Side-chain swaps in a minibinder against an Actinomycetes DUF4259 protein

The binder covered a mostly helical surface of a DUF4259 domain-containing protein from Actinomycetes. This surface ran from a largely nonpolar helix near the target's C-terminus, across a histidine-rich patch, to a pair of short strands. All structures and binding outcomes were computed, and none was measured.

Target sequence: MNTPMEATRSAVAQVWQGVLDGTISRDEAHRWAAPWVEGDSGVEDPMTNSGLQHLHGFDLVWVDDARTTVRHGGGGLPAHTRTDVQQAFAAWRTACDSYDADPAGYLRRVKAAALAALSEESR

Starting binder (84 residues): MIEEKIKEIILDFAEGVLMGDDKLYAIYKAKKRIKEAFKNESKEDQKIALKAGYKKIAKILGRIITDEDEKILKKAKVKFEFED

The predicted pose of the binder on its target:
Amino acid sequence: MNTPMEATRSAVAQVWQGVLDGTISRDEAHRWAAPWVEGDSGVEDPMTNSGLQHLHGFDLVWVDDARTTVRHGGGGLPAHTRTDVQQAFAAWRTACDSYDADPAGYLRRVKAAALAALSEESR
Amino acid sequence: MIEEKIKEIILDFAEGVLMGDDKLYAIYKAKKRIKEAFKNESKEDQKIALKAGYKKIAKILGRIITDEDEKILKKAKVKFEFED
Repeated sequence: MNTPMEATRSAVAQVWQGVLDGTISRDEAHRWAAPWVEGDSGVEDPMTNSGLQHLHGFDLVWVDDARTTVRHGGGGLPAHTRTDVQQAFAAWRTACDSYDADPAGYLRRVKAAALAALSEESR
Repeated sequence: MIEEKIKEIILDFAEGVLMGDDKLYAIYKAKKRIKEAFKNESKEDQKIALKAGYKKIAKILGRIITDEDEKILKKAKVKFEFED
């Protein structure tokens, strides 16, 4: 089983598809993404970074019945179902298209929405 | 005040979630960044900073996440933990 050596847009898509196809385990996807998510990777493409964050989290499991605590790997109920992984992939591909159509505009809309959410408390 | 000092961290959190970041890991990262930002402060101020940050995180998630995510966060009562 071969995982890519570089964190690119196509590498993220390849690993994600591998998880869905069963050719890459969730643990493998997590380990592949971890250096870039947890370290100073220098990845400049925001959509690649977004995808890495998803892959890093696909191995999360609930450790308690109340579903308040997760851990990476091990036994437990997966935090993300296969359907969750599939839907996130589709959404991520759509987001990539929106970003590519107008990178600055996409980022401005994300920033504006984040600021609105942060400053909603009014008096 | 503490909310102003953590504003950048919470803004980065909101931007990430809106871009599709994993919500559970995003919460963990935000908590870790708040701990680092206040590591040289008193333990009481560290606790206050974490409570303020998590309260903001929970409010933002209630606006941009599904009802299922909201139920999980309400059960955690402004806390969410990672276990290694």

Each candidate made two swaps in the best design so far and was compared with it. Swaps always refer to the binder, and the residues they contacted belong to the target.

1. D22Q with F80S was predicted to bind much more weakly. D22, in the loop after helix 1, had packed against target G57 and hydrogen-bonded to H80, while binder F80, in the tail, had covered target W62 and V70. Serine offers little to such a nonpolar patch, but the complex could not be modelled reliably, leaving the cause open.

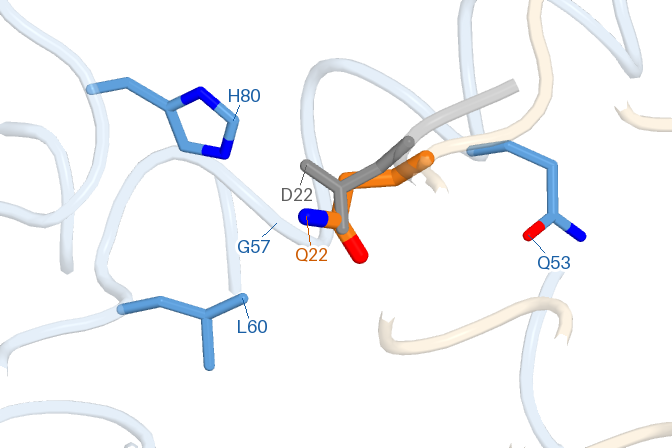
D22Q near target Q53, G57, L60 and H80, with the old side chain gray, the new one orange and target residues blue. Here and below, any dashes link polar atoms that lie close in one sampled model; the text follows the consensus of the predictions, so the two can differ.

2. K56Y with R63F, both in helix 3, ranked far worse. K56 had grazed target L118 and E121, and R63 had lain against A117 and formed a salt bridge with E120. Two aromatic rings may have fitted this acidic edge poorly, although no dependable pose emerged to show it.

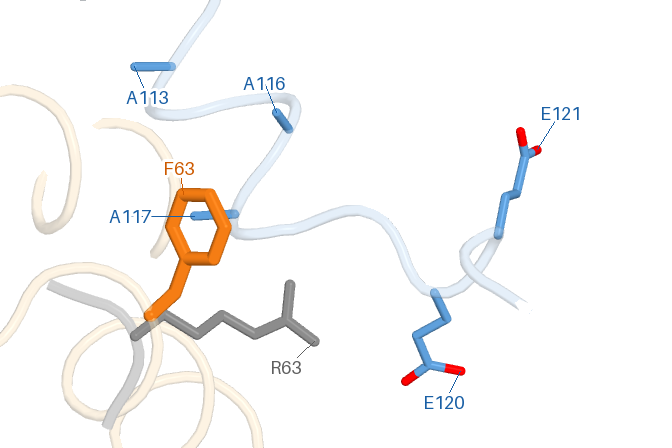
R63F near target A113, A116, A117, E120 and E121.

3. L11W with F82G left predicted binding essentially unchanged. In helix 1, leucine had touched target K111, A114 and L115, whereas tryptophan reached L115 and L118. Glycine gave up the tail's contacts at position 82 with target L60, V70 and H72, but binder V78 and F80 gained packing nearby, perhaps compensating. The starting design was retained.

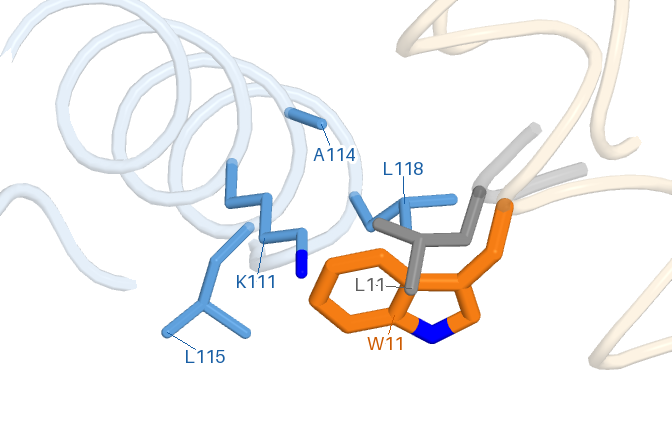
L11W near target K111, A114, L115 and L118.

4. D21I with E83D was predicted to weaken binding greatly. Loop residue D21 had rested on target Q53, and E83 in the tail had made a backbone hydrogen bond to V70. Aspartate could in principle keep that bond, which cast some suspicion on the isoleucine, but the predicted pose was too uncertain to tell.

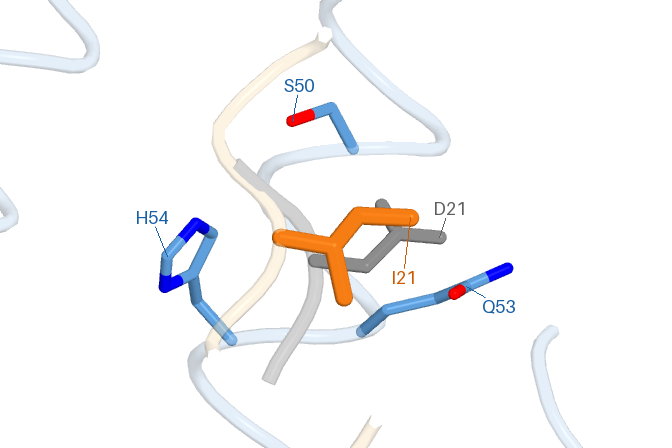
D21I near target S50, Q53 and H54.

5. D21L with Y25S also ranked far worse. The swaps removed the aspartate beside target Q53 and a helix 2 ring that had packed against V37 and H56. With no trustworthy pose, neither could be singled out.

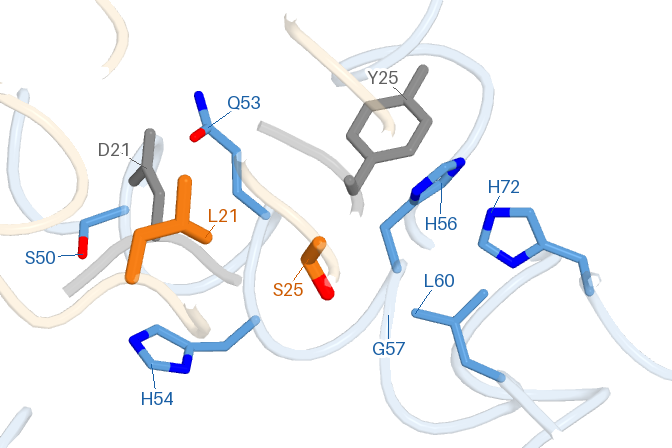
Y25S and D21L near target S50, Q53, H54, H56, G57, L60 and H72.

6. E15I with Y25T was predicted to bind more tightly and became the best design so far. In helix 1, I15 lost glutamate's salt bridge to target K111 and only brushed V110 and A114. T25 sat against target Q53 in place of tyrosine's V37 and H56. Binder D21 gained a hydrogen bond to target S50, and D22 gained backbone hydrogen bonds with Q53 and H54. The smaller threonine may have let this loop settle, though the swaps were not tested separately.

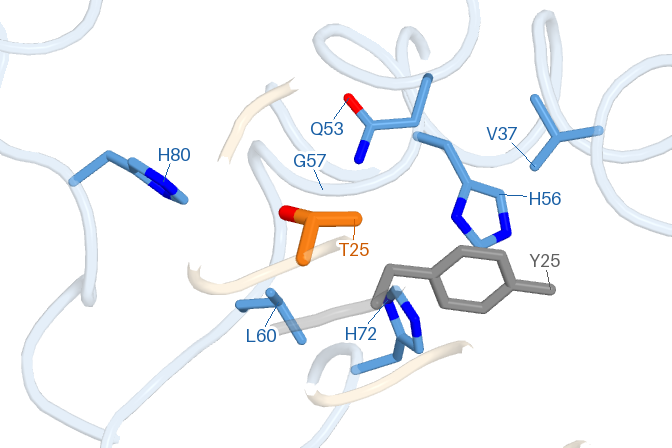
Y25T near target V37, Q53, H56, G57, L60, H72 and H80.

7. K56S with R63L improved predicted binding, and both were carried forward. Serine replaced a salt bridge to target E121 with a hydrogen bond. Leucine lost arginine's hydrogen bonding to the target backbone but still packed against A117, E120 and E121, and binder I60 now reached E121 too. Nonpolar packing thus appeared sufficient at position 63.

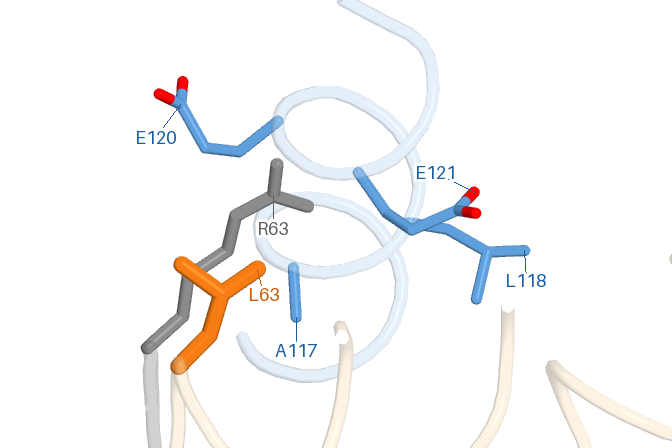
R63L near target A117, L118, E120 and E121.

8. K32Y with S56R was predicted to bind far worse. Position 32, in helix 2, made no lasting target contact as either residue. R56 exchanged serine's hydrogen bond for packing and a salt bridge with target E121. These contacts did not explain the decline.

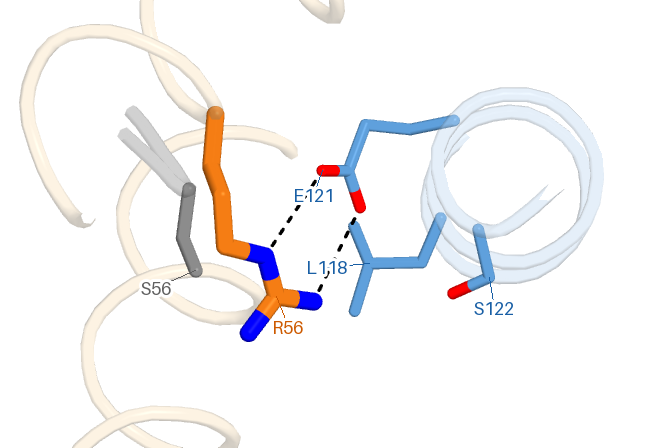
S56R near target L118, E121 and S122.

9. K29I with S56R ranked better and became the best design so far. In helix 2, isoleucine packed against target V37, which lysine had only skimmed, and R56 again paired with E121. Binder L24 gained contact with target L60, and T25 hydrogen-bonded to the Q53 backbone. Because candidate 8 shared S56R, their difference lay at positions 29 and 32, plausibly in part because isoleucine suited the nonpolar valine.

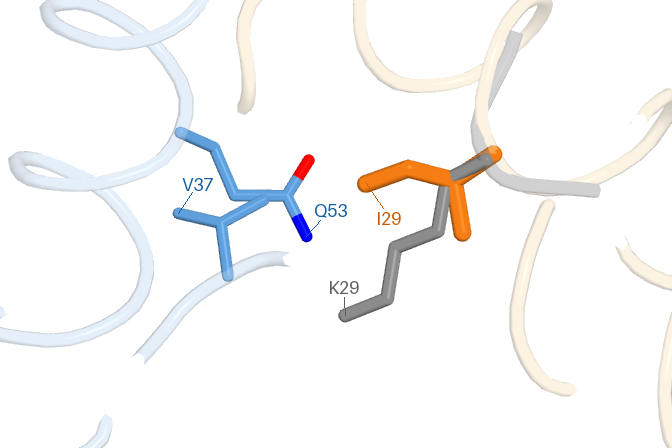
K29I near target V37 and Q53.

10. F13Y with A76K sharply reduced predicted binding. Neither position, in helices 1 and 4 respectively, held a steady target contact before or after. Binder V78 nevertheless lost its packing on target V70, and E81 lost R71. An indirect effect on the binder's fold was possible, but the contacts gave no direct explanation.

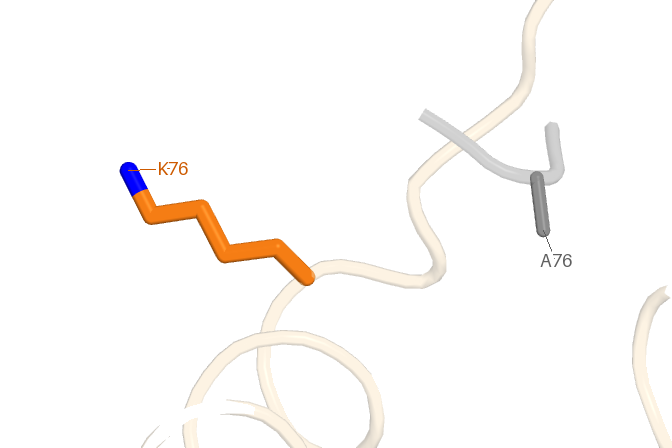
A76K, with the old binder laid onto the new pose and no target residue close enough to be drawn.

11. F13Y with I60V was predicted to bind much more weakly. Position 13 again stayed off the target. In helix 3, I60 had touched target A117, L118 and E121, but the shorter valine kept only E121, and binder V78 left target W62 and V70. Lost nonpolar packing was a plausible cause, although F13Y, shared with candidate 10, was also suspect.

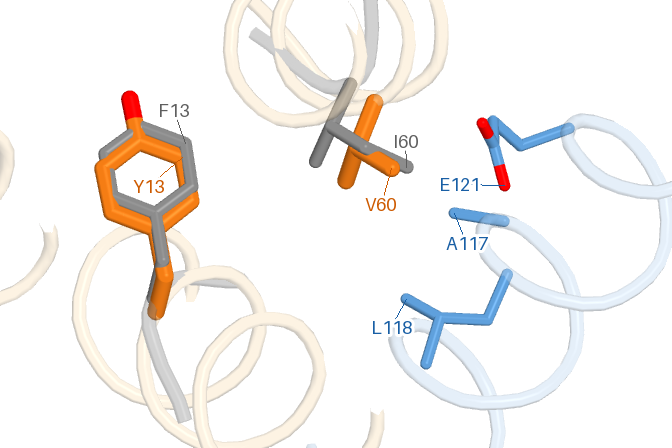
I60V and F13Y, with target A117, L118 and E121.

12. D21L with K32Y ranked worse. Leucine touched target Q53 and H54 but could not make aspartate's hydrogen bond to S50, and binder G20 lost its backbone bond to H54. K32, which in the best design so far formed a salt bridge with target E38, gave way to a tyrosine that merely packed there. Packing gained elsewhere apparently did not offset these polar losses.

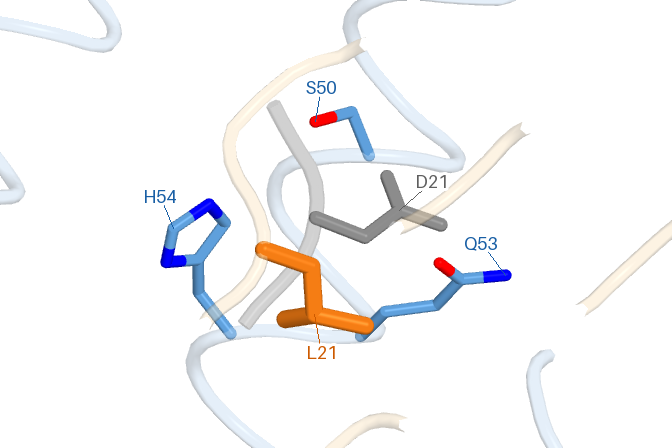
D21L near target S50, Q53 and H54.

13. L18A with I60V was predicted to weaken binding severely. L18, in helix 1, had covered target A113 and A114, whereas alanine touched only V110. V60 kept just a faint contact with target L118. Both swaps shortened side chains facing the same target helix, probably leaving its small alanines poorly covered.

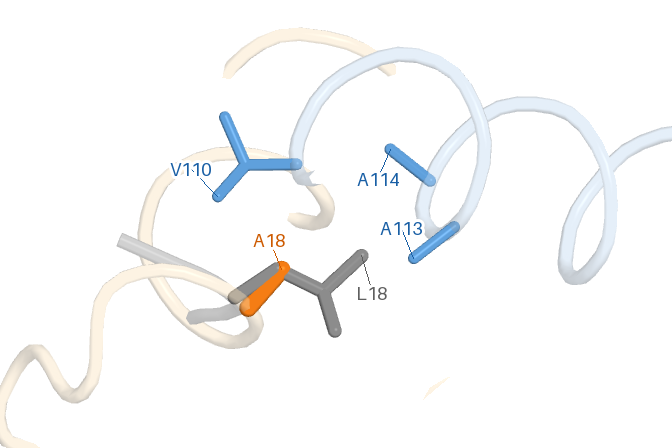
L18A near target V110, A113 and A114.

14. L18A with D69K was predicted to bind worse. A18 again traded target A113 and A114 for V110, and binder I10 and L11 lost contacts along that helix. Loop position 69, previously without a steady partner, gained a salt bridge to target D84. That bridge, or keeping I60, may explain why the drop was milder than in candidate 13.

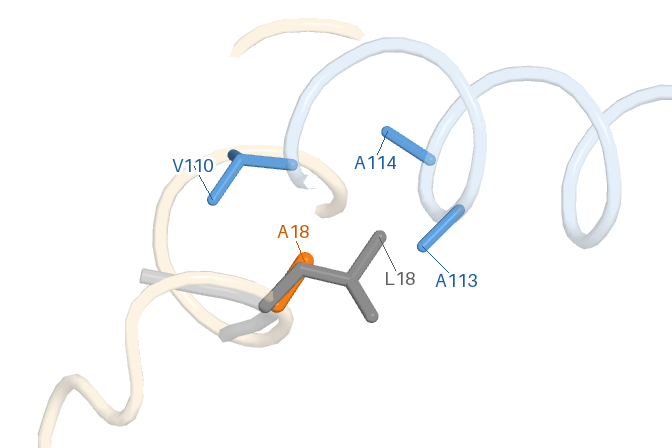
L18A beside target V110, A113 and A114.

15. With D22E and T25S, predicted binding was greatly reduced. Glutamate kept the hydrogen bond to target H80 but lost the backbone bond with H54. Serine still bonded to the target's Q53 backbone, yet lost threonine's bond to G57 and its packing on Q53 and H56. Even these conservative changes seemed to spoil a close fit.

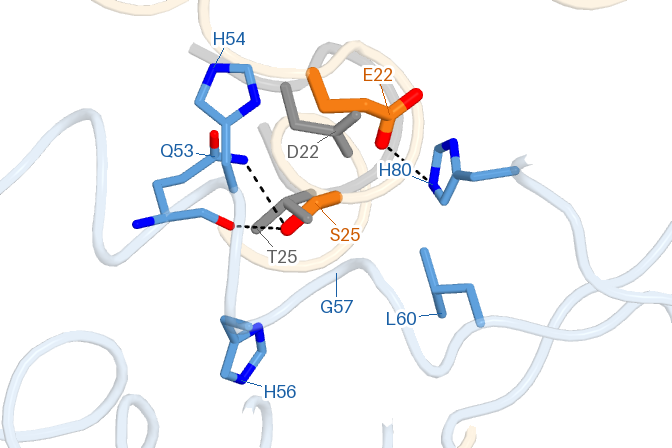
D22E and T25S near target Q53, H54, H56, G57, L60 and H80.

16. D21V with D22E ranked far worse. Valine touched target Q53 but lost S50, while E22 held H80 and lost H54. The binder shifted on the target, and its T25 came away from Q53, suggesting that the two aspartates had helped to position it.

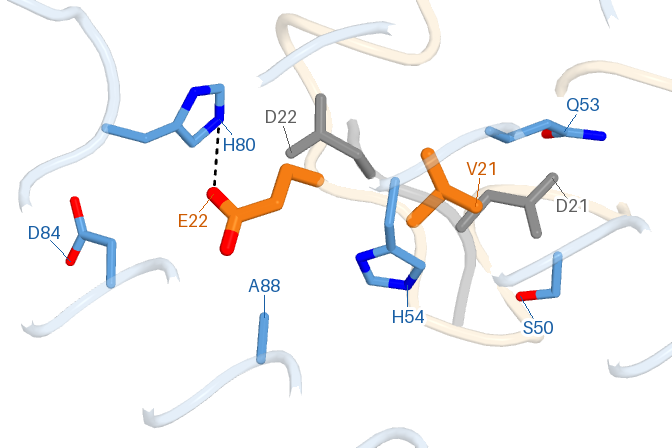
D21V and D22E near target S50, Q53, H54, H80, D84 and A88.

17. D21Q with Y28S was predicted to bind far more weakly. The longer glutamine hydrogen-bonded to target Q53 instead of S50, and binder D22 lost H54. In helix 2, Y28 had packed against target H56 and H72, whereas serine offered only a hydrogen bond to H72. Either the rearranged loop or the missing ring could have been responsible.

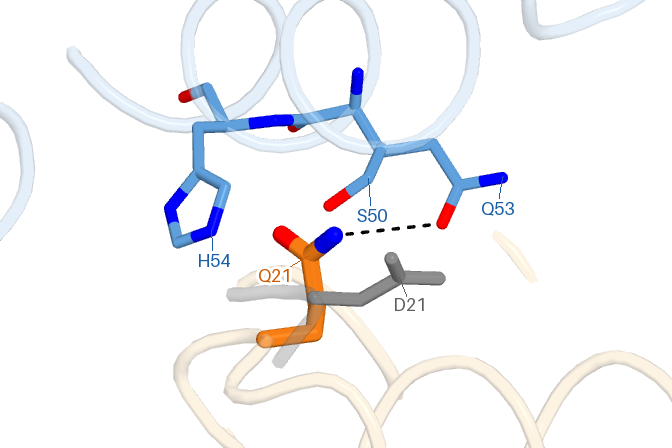
D21Q near target S50, Q53 and H54.

18. L18M with D22N ranked much worse. Methionine kept target A113 and A114 and added V110, but binder L11 and M19 lost target A114 and L107, respectively. Asparagine kept the hydrogen bond to target H80, while its backbone bond moved from H54 to Q53. Aspartate's charge may have mattered beside these histidines, though this pair could not establish it.

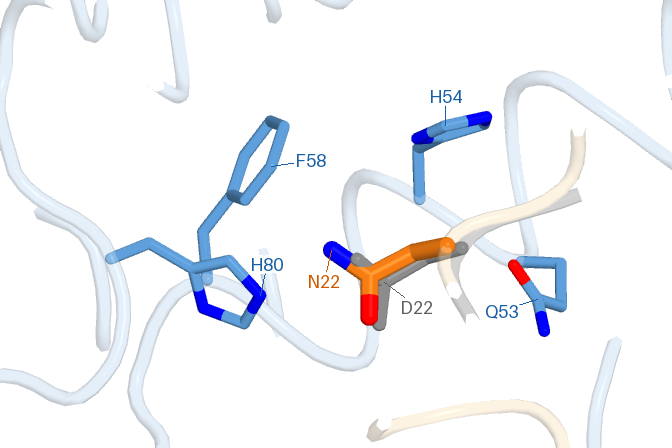
D22N near target Q53, H54, F58 and H80.

Candidate 9 was the best design overall, differing from the start by E15I, Y25T, K29I, K56R and R63L. It had a confidently modelled interface and was predicted to bind far better than the starting binder.

Final binder: MIEEKIKEIILDFAIGVLMGDDKLTAIYIAKKRIKEAFKNESKEDQKIALKAGYKRIAKILGLIITDEDEKILKKAKVKFEFED

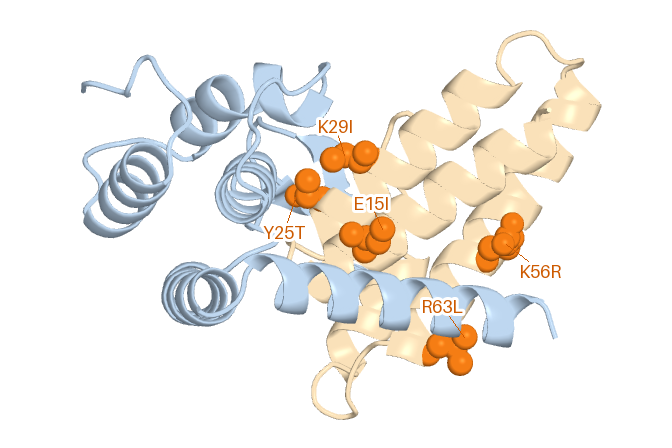
The whole final complex, with the target pale blue, the binder pale orange and side chains that differ from the start as orange spheres.

The predictions favored nonpolar cover for the target's C-terminal helix, from Y106 to L118, supplied by binder I10, L11, A14, I15, L18, M19 and I60. At the helix's acidic end, binder L63 packed against target E120 and E121, and R56 paired with E121.

The histidine-rich patch favored short polar residues: binder D21 for target S50, D22 for H54 and H80, and T25 for the Q53 and G57 backbone. Nearby, binder Y28 laid a ring against target H56 and H72, I29 covered V37, and K32 complemented E38. The tail met the target's strands through nonpolar V78 and F80 and through backbone hydrogen bonds from K79 and E81.

The predictions argued against replacing either loop aspartate, shortening L18 or I60, using serine at position 25 or 28, and placing tyrosine at 13 or 32. Since every swap was made alongside another, these preferences were inferred, and they were firmest where several candidates agreed, as at positions 21 and 22.